User: The target is an ANTAR domain-containing protein from Mycobacteriaceae, and the binder is a nanobody. Both are numbered sequentially along the chains shown here.
Target sequence: MAEEIRQLQRALETRDVIGQAKGMLMERFDIDAAAAFDLQVRLSQTLSTPLAEPAHKLIQIDHPNR
Starting binder sequence: QVQLVESGGGLVQAGGSLRLSCAASGFTVIYNYMHWYRQAPGKEREWVAAIEPLSDDTHYADSVKGRFTISRDNAKNTVYLQMNSLKPEDTAVYYCNVNDPDDDDPDAIYWGQGTQVTVSA

Predicted starting complex, target first:
């Protein structure tokens, strides 16, 4: 029960962060949603990091501190 | 313990169909981004499809869009790749993938052993 709630919360946060990064990539690079998601997947695999990690850093670059 | 087991590969004629399965254990597929990748002989592994956690939102590489469908069955904790209108260039080993599937093993990347798909002309 508590573990399931934690997994749900993590999943929602991950989706939110990846969705925000996708929108930023689409706007900044004038690319479609498929290309923006593909870029995030490629970064995750190349850097050997979770899918959310590149997304998190992209959001911070655009909205640093606050 | 996290484990991914692919199945359903085989030899099929061009224009045919196959459905791949990825049975997952040690984590819950609905809470994770689940991916299919493939690797043809002499080539780098390429991303094929993804399904988002908690929704039916899906993403596809341009080369398979309109022909492949990723889905999941939460009761069986299994992800599928329905492959239609197969072409010889779809010949590859297909891999199921999950990244960071739970709190106890953060930053971990898991792959299955893969299942061979061969499409004859």
């Amino acid at each position: 029960m508590a573990e399931e709630i934690r997994q749900l919360q993590r999943a929602l946060e991950t989706r939110d962060v990846i969705g925000q990064a996708k929108g930023m990539l689409m706007e900044r690079f004038d690319i479609d949603a498929a290309a923006a998601f593909d870029l995030q997947v490629r970064l995750s695999q190349t850097l050997s990091t979770p899918l959310a990690e590149p997304a998190h850093k992209l959001i911070q670059i655009d909205h640093p501190n606050r | 313990q996290v484990q991914l087991v692919e199945s359903g590969g085989g030899l099929v004629q061009a224009g045919g169909s196959l459905r791949l399965s990825c049975a997952a254990s040690g984590f819950t597929v609905i809470y994770n981004y689940m991916h299919w990748y493939r690797q043809a002989p002499g080539k780098e592994r390429e991303w094929v499809a993804a399904i988002e956690p908690l929704s039916d939102d899906t993403h596809y590489a341009d080369s398979v869009k309109g022909r492949f469908t990723i889905s999941r069955d939460n009761a069986k904790n299994t992800v599928y790749l329905q492959m239609n209108s197969l072409k010889p260039e779809d010949t590859a080993v297909y891999y199921c993938n999950v990244n960071d599937p739970d709190d106890d093993d953060p930053d971990a990347i898991y792959w299955g052993q893969g299942t061979q798909v061969t499409v004859s002309a």
Where does the binder sit?

Expert: On a largely helical face of the target, beside a short loop at Ser48 to Pro50. Every structure and every verdict on binding here comes from computation, not from an experiment. In the starting model, the binder's Tyr31 and Leu54 lie against target Leu8 and Ala11. Its Tyr33, Trp47, Ala50 and His59 all meet target Phe37. Its Glu52 and Asp103 form salt bridges with target arginines, and Asn99 and Asp100 lean on target Pro50.

User: Take the mutant with p.Ser55Arg and p.Asn97Ser. Does it sacrifice binding strength?

Expert: No, predicted strength is preserved, so the working design stays as it is. Binder Ser55 makes only slight contact with target Arg15, and Asn97 has no lasting contact. The mutant's modelled pose is too uncertain to read, but these positions probably had little to lose.

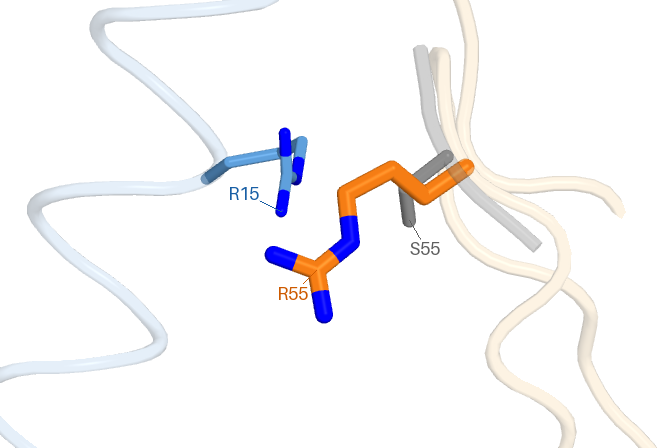
The p.Ser55Arg substitution near target Arg15, with the old side chain in gray, the new one in orange and the target's residue in blue. Only one of the repeated predictions is pictured each time, with dashes for its possible hydrogen bonds; a bond that most other predictions lack is treated as absent in the text.

User: If p.His59Trp and p.Asn99His were adopted together, would they be worth keeping for binding?

Expert: Yes, binding is predicted to improve, and both are carried forward. His59 meets only target Phe37, while Trp59 also covers Lys22, Ala33 and Ala34. The side chain of His99 hydrogen-bonds to Ser44 and to the backbone of Leu51, and still rests on Pro50. Binder Asp100 gains a salt bridge with Arg10, though Tyr31 loses its hydrogen bond to Glu4. Trp59's larger aromatic surface likely helps, but the pair's credit can't be divided.

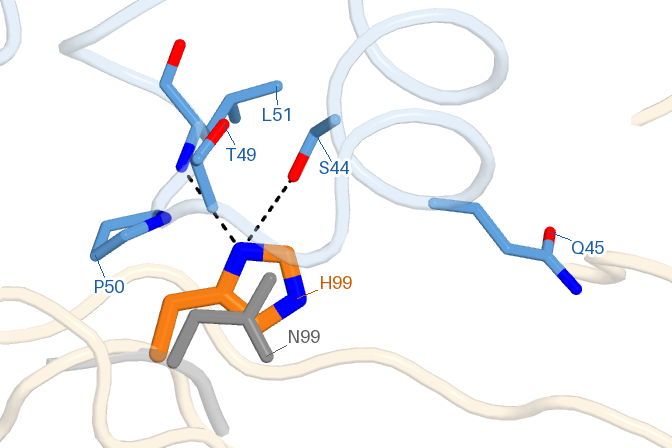
The p.Asn99His substitution beside target Ser44, Gln45, Thr49, Pro50 and Leu51.

User: Now p.Trp59His with p.Asp100Arg, on that new working design. Should I expect a boost?

Expert: No, expect a large decline in predicted binding; the working design is unchanged. One substitution returns Trp59 to histidine. The other replaces Asp100, whose negative charge pairs with target Arg10, with a positive side chain. Repulsion between the two arginines is a plausible cause, but there is no reliable pose to confirm it, and losing Trp59 may matter as much.

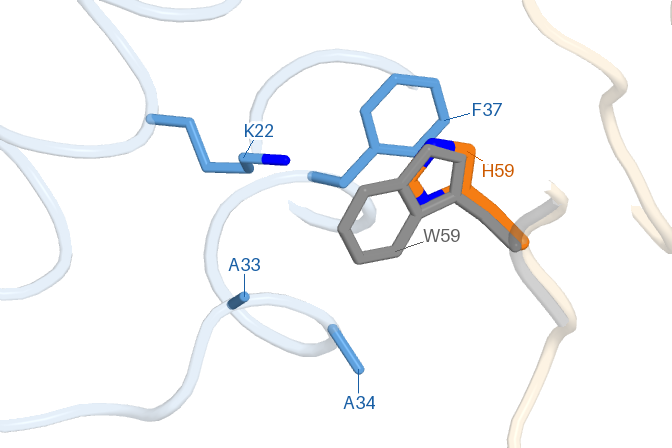
The p.Trp59His substitution near target Lys22, Ala33, Ala34 and Phe37.

User: Evaluate the effect of p.Thr28Ala plus p.His35Ile on the affinity of the binder for the target.

Expert: Predicted affinity increases, and both substitutions join the working design. The direct contacts hardly explain it: residue 28 still grazes target Gln7, and Ile35 makes slight contact with Leu51, where His35 also brushed Val41. Elsewhere, binder Trp47 gains a hydrogen bond to Asp38. Perhaps nonpolar isoleucine simply suits these nonpolar neighbors better than histidine.

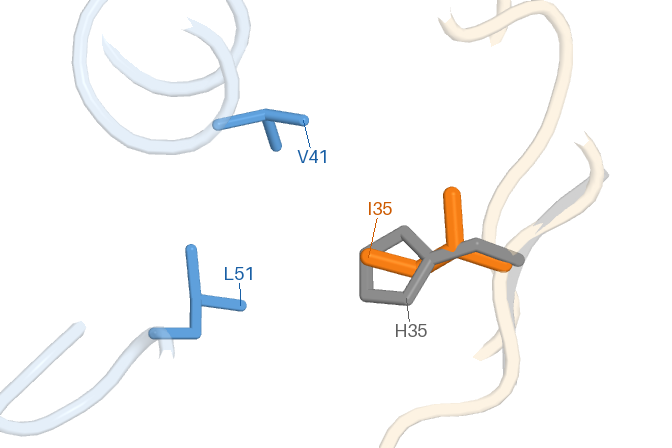
The p.His35Ile substitution near target Val41 and Leu51.

User: Up, down, or flat: how does the mutant with p.Ile35Arg and p.Asp107Tyr affect binding?

Expert: Down, and by a wide margin in the predictions, so neither is kept. Binder Asp107 sits near target Glu53, a like charge, so removing it might have seemed helpful. Arg35, however, puts a long, charged side chain where Ile35 touches Leu51, which is a likely problem. The mutant's pose is not dependable enough to settle the matter.

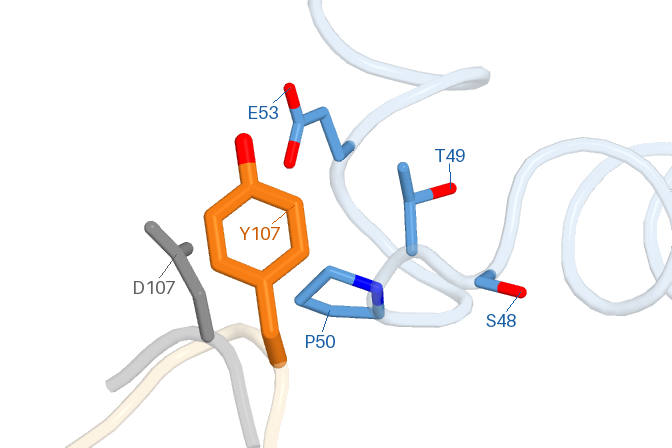
The p.Asp107Tyr substitution near target Ser48, Thr49, Pro50 and Glu53.

User: Does combining p.Asp100Pro and p.Pro106Phe sacrifice binding strength?

Expert: No, predicted strength improves, and both are carried forward. Asp100 gives up its backbone hydrogen bond and salt bridge to target Arg10, yet Pro100 still rests against Pro50. Phe106 finds no lasting contact of its own. Meanwhile binder Ile35 now packs firmly on Val41 and Leu51, Pro101 lies against Arg10, and Asp107 is no longer close to Glu53. Better nonpolar packing may outweigh the lost polar contacts, but which substitution brings it is unresolved.

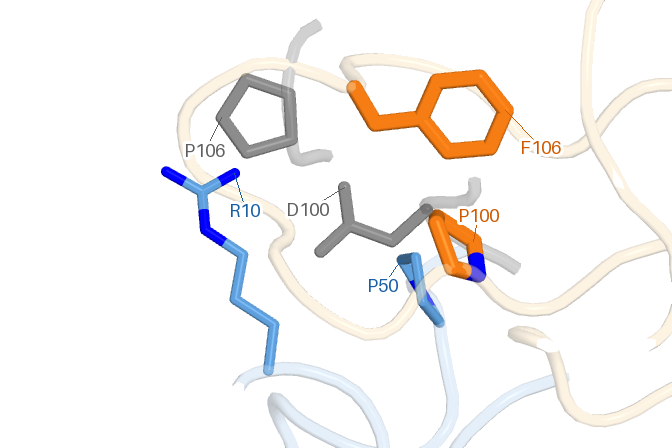
The p.Asp100Pro and p.Pro106Phe substitutions near target Arg10 and Pro50.

User: If p.Tyr31Gly and p.Ile109Val were adopted, would they be worth keeping for binding purposes?

Expert: No, binding is predicted to decline, and the working design stands. Tyr31 covers target Gln7, Leu8 and Ala11; Gly31 only grazes Ala11. Val109 shifts from Thr49 and Pro50 to Ser48. Both new residues are smaller, so lost coverage is the likely reason, with the shares unknown.

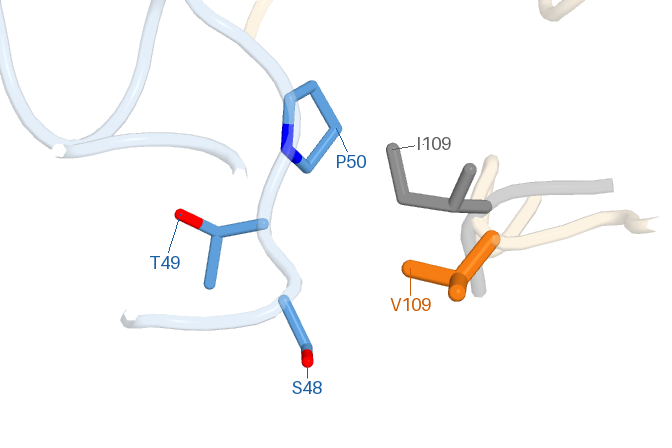
The p.Ile109Val substitution near target Ser48, Thr49 and Pro50.

User: Should I expect p.Tyr31Ala with p.Glu52Asp to boost binding?

Expert: No, expect a decline, according to the predictions; neither is kept. Ala31 keeps only slight contact with target Gln7 and Ala11. Asp52 still brushes Arg15 but no longer reaches Lys22. Binder Leu54 gains a backbone hydrogen bond to Arg15 while losing its packing on Leu8. The missing aromatic ring at 31 is again a reasonable suspect.

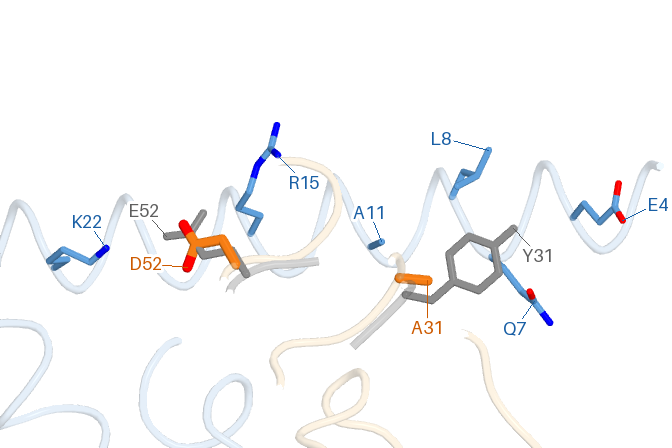
The p.Tyr31Ala and p.Glu52Asp substitutions near target Glu4, Gln7, Leu8, Ala11, Arg15 and Lys22.

User: Evaluate the effect of p.Glu52Asp, this time with p.His99Val, on affinity.

Expert: Predicted affinity decreases sharply, so the working design is unchanged. His99 rests on target Pro50 and Leu51, and its side chain hydrogen-bonds to the backbone of Leu51. Valine's side chain cannot form that bond. Asp52 was also present in the previous, milder loss, which points toward position 99 without proving it. No trustworthy pose is available.

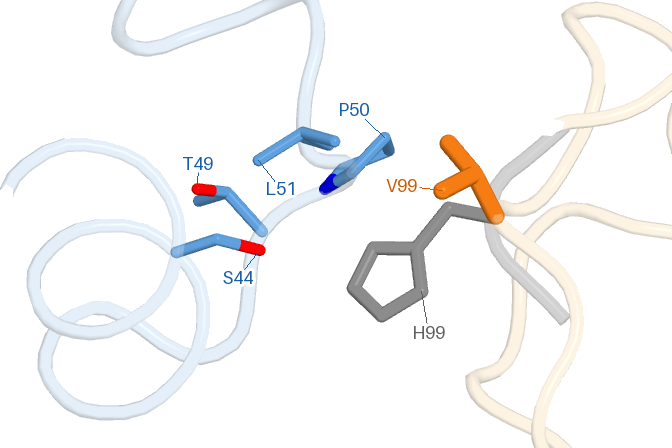
The p.His99Val substitution near target Ser44, Thr49, Pro50 and Leu51.

User: Up, down, or flat: what does the mutant with p.Tyr31Phe and p.Pro53Glu do to binding?

Expert: Down, with a large predicted loss; neither is adopted. Phe31 keeps Tyr31's packing on target Gln7, Leu8 and Ala11. Binder Glu53 keeps the backbone hydrogen bond to Arg15, adds a side-chain one to that residue's backbone, and packs on Ala11 and Thr14. Binder Tyr33 does lose its packing on Arg15, but these contacts don't explain so large a drop.

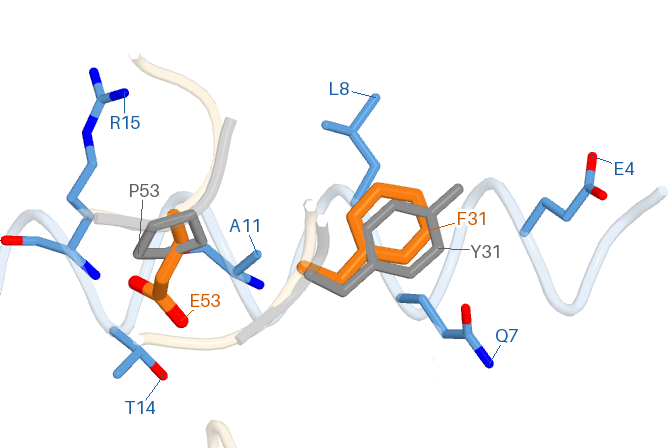
The p.Tyr31Phe and p.Pro53Glu substitutions near target Glu4, Gln7, Leu8, Ala11, Thr14 and Arg15.

User: Does p.Ser55Met together with p.Trp59Leu sacrifice binding strength?

Expert: Yes, much of the predicted strength is sacrificed, and the working design stays put. Met55 gains packing on target Arg15, but Leu59 keeps only Phe37, giving up Lys22, Ala33 and Ala34. Binder Ile35 also loses Val41. Leucine is smaller than tryptophan and has no ring, so reduced coverage at 59 probably contributes.

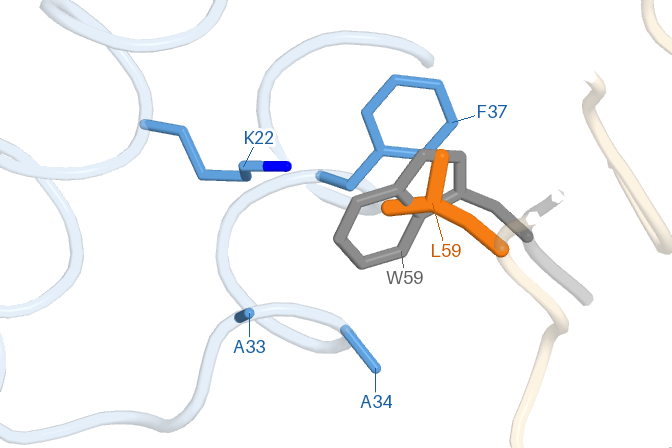
The p.Trp59Leu substitution near target Lys22, Ala33, Ala34 and Phe37.

User: Would p.Tyr31Lys and p.Ile35Leu be worth keeping for binding?

Expert: No, binding is predicted to decline with them. Lys31 hydrogen-bonds to target Gln7 and packs on Gln7 and Leu8, but leaves Ala11. Leu35 still packs on Val41 and Leu51. Binder Trp47 loses its hydrogen bond to Asp38. A charged chain may be a poorer cover for Leu8 and Ala11 than an aromatic ring, though the mutant doesn't isolate that.

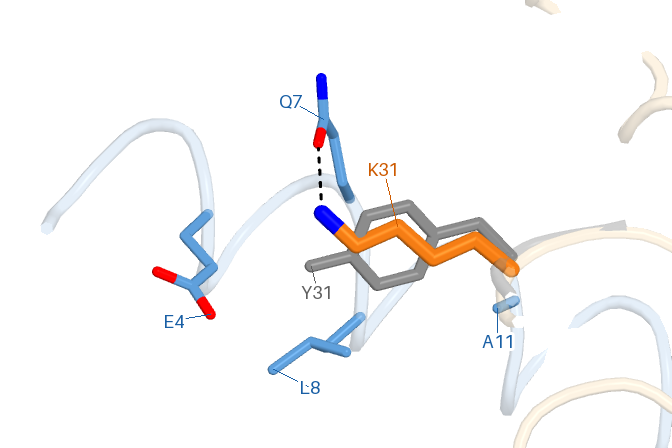
The p.Tyr31Lys substitution near target Glu4, Gln7, Leu8 and Ala11.

User: Should I expect p.Pro53Ala with p.Asp102Thr to boost binding?

Expert: No, expect no real change in predicted binding; the working design is retained. Ala53 keeps the backbone hydrogen bond to target Arg15 but loses proline's packing there. Thr102 trades a slight contact with Arg10 for one with Ala52. The retained backbone bond may be what counts at 53.

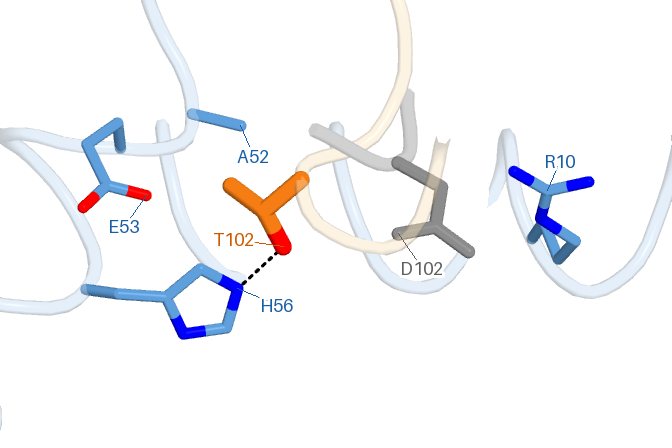
The p.Asp102Thr substitution near target Arg10, Ala52, Glu53 and His56.

User: Evaluate the effect of p.Ala50Leu and p.Pro100Ser on affinity.

Expert: Predicted affinity decreases greatly, so neither is kept. Leu50 still packs on target Phe37, and Ser100 keeps Pro50 while gaining a backbone hydrogen bond to Arg10. The damage shows in the neighbors: binder Ile35 loses Val41 and Leu51, and Trp47 loses Phe37. The bulkier Leu50 may be crowding them, but Ser100 can't be excluded.

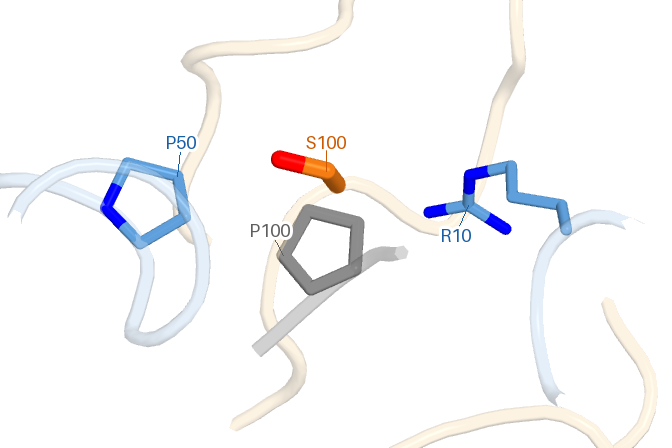
The p.Pro100Ser substitution near target Arg10 and Pro50.

User: Up, down, or flat for p.Tyr31Phe with p.Asp105Glu?

Expert: Flat, as predicted, and the working design remains. Phe31 again packs on target Gln7, Leu8 and Ala11, so the ring appears to matter more than the hydroxyl. Glu105 loses only a slight contact with Arg10. This also shifts suspicion for the earlier Phe31 and Glu53 loss toward Glu53.

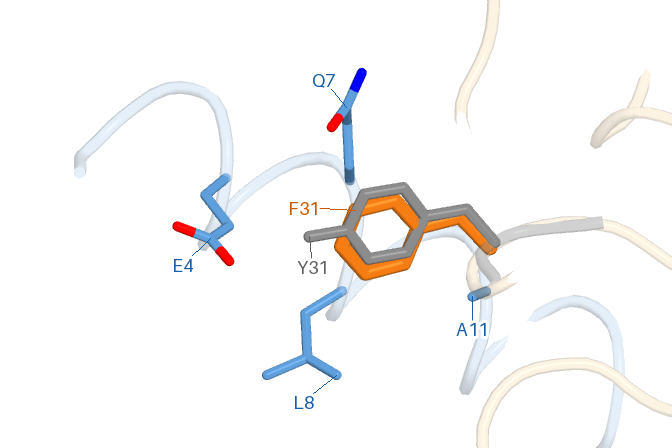
The p.Tyr31Phe substitution near target Glu4, Gln7, Leu8 and Ala11.

User: Does p.Ala50Leu alongside p.Asp105Ser sacrifice binding strength?

Expert: Yes, the predicted loss is large, and neither is adopted. Leu50 again keeps target Phe37 while binder Ile35 loses Val41 and Trp47 loses Phe37; Trp59 also lets go of Lys22. Ser105 gives up only a slight contact with Arg10. With Leu50 common to both large losses, crowding at 50 is the likeliest reading.

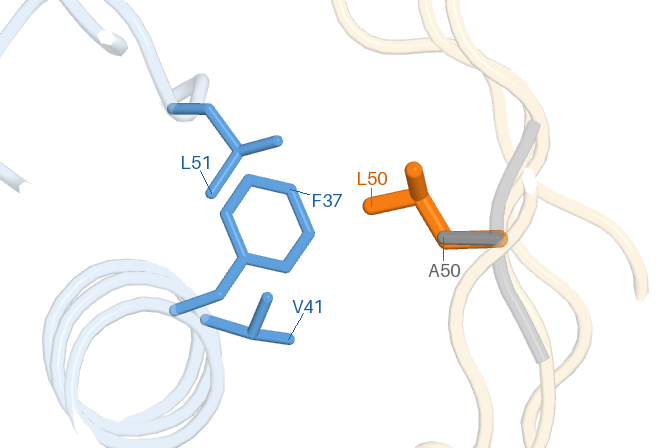
The p.Ala50Leu substitution near target Phe37, Val41 and Leu51.

User: Which design is the overall best, then?

Expert: The one carrying p.Thr28Ala, p.His35Ile, p.His59Trp, p.Asn99His, p.Asp100Pro and p.Pro106Phe. It is predicted to bind far better than the start.
Final binder sequence: QVQLVESGGGLVQAGGSLRLSCAASGFAVIYNYMIWYRQAPGKEREWVAAIEPLSDDTWYADSVKGRFTISRDNAKNTVYLQMNSLKPEDTAVYYCNVHPPDDDDFDAIYWGQGTQVTVSA

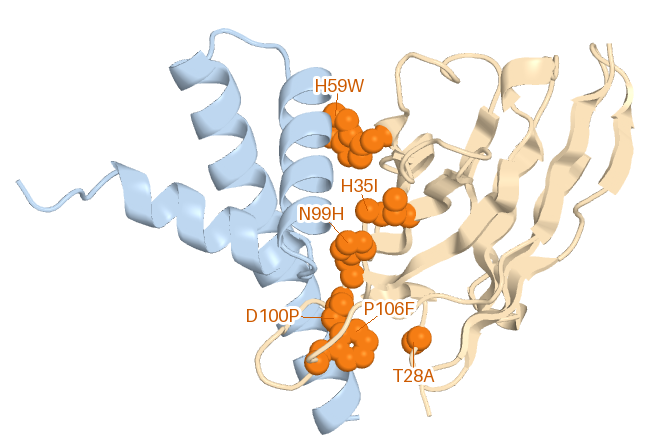
The whole final complex, with the target in pale blue, the binder in pale orange and the side chains that differ from the start as orange spheres.

User: So what does this target want from a binder?

Expert: The predictions favor broad nonpolar and aromatic cover with a few well-placed hydrogen bonds. At binder position 59, use tryptophan over target Phe37, Ala33 and Ala34; histidine and leucine both appear in losing mutants. At 31, keep an aromatic ring against Leu8 and Ala11. Tyrosine and phenylalanine look equivalent, while glycine, alanine and lysine accompany losses.

Position 35 favors a nonpolar side chain, with isoleucine best supported; avoid arginine. Keep 50 small, as alanine. Histidine suits 99, where it can reach the Leu51 backbone. Proline works at 100, arginine looks risky near Arg10, and serine is unresolved. At 53, proline or alanine is acceptable, but glutamate is suspect. Trp47 and Leu54 also carry contacts, though no mutant tests them directly.

Most of these substitutions came in pairs, so treat the lessons as strong hints, not proof.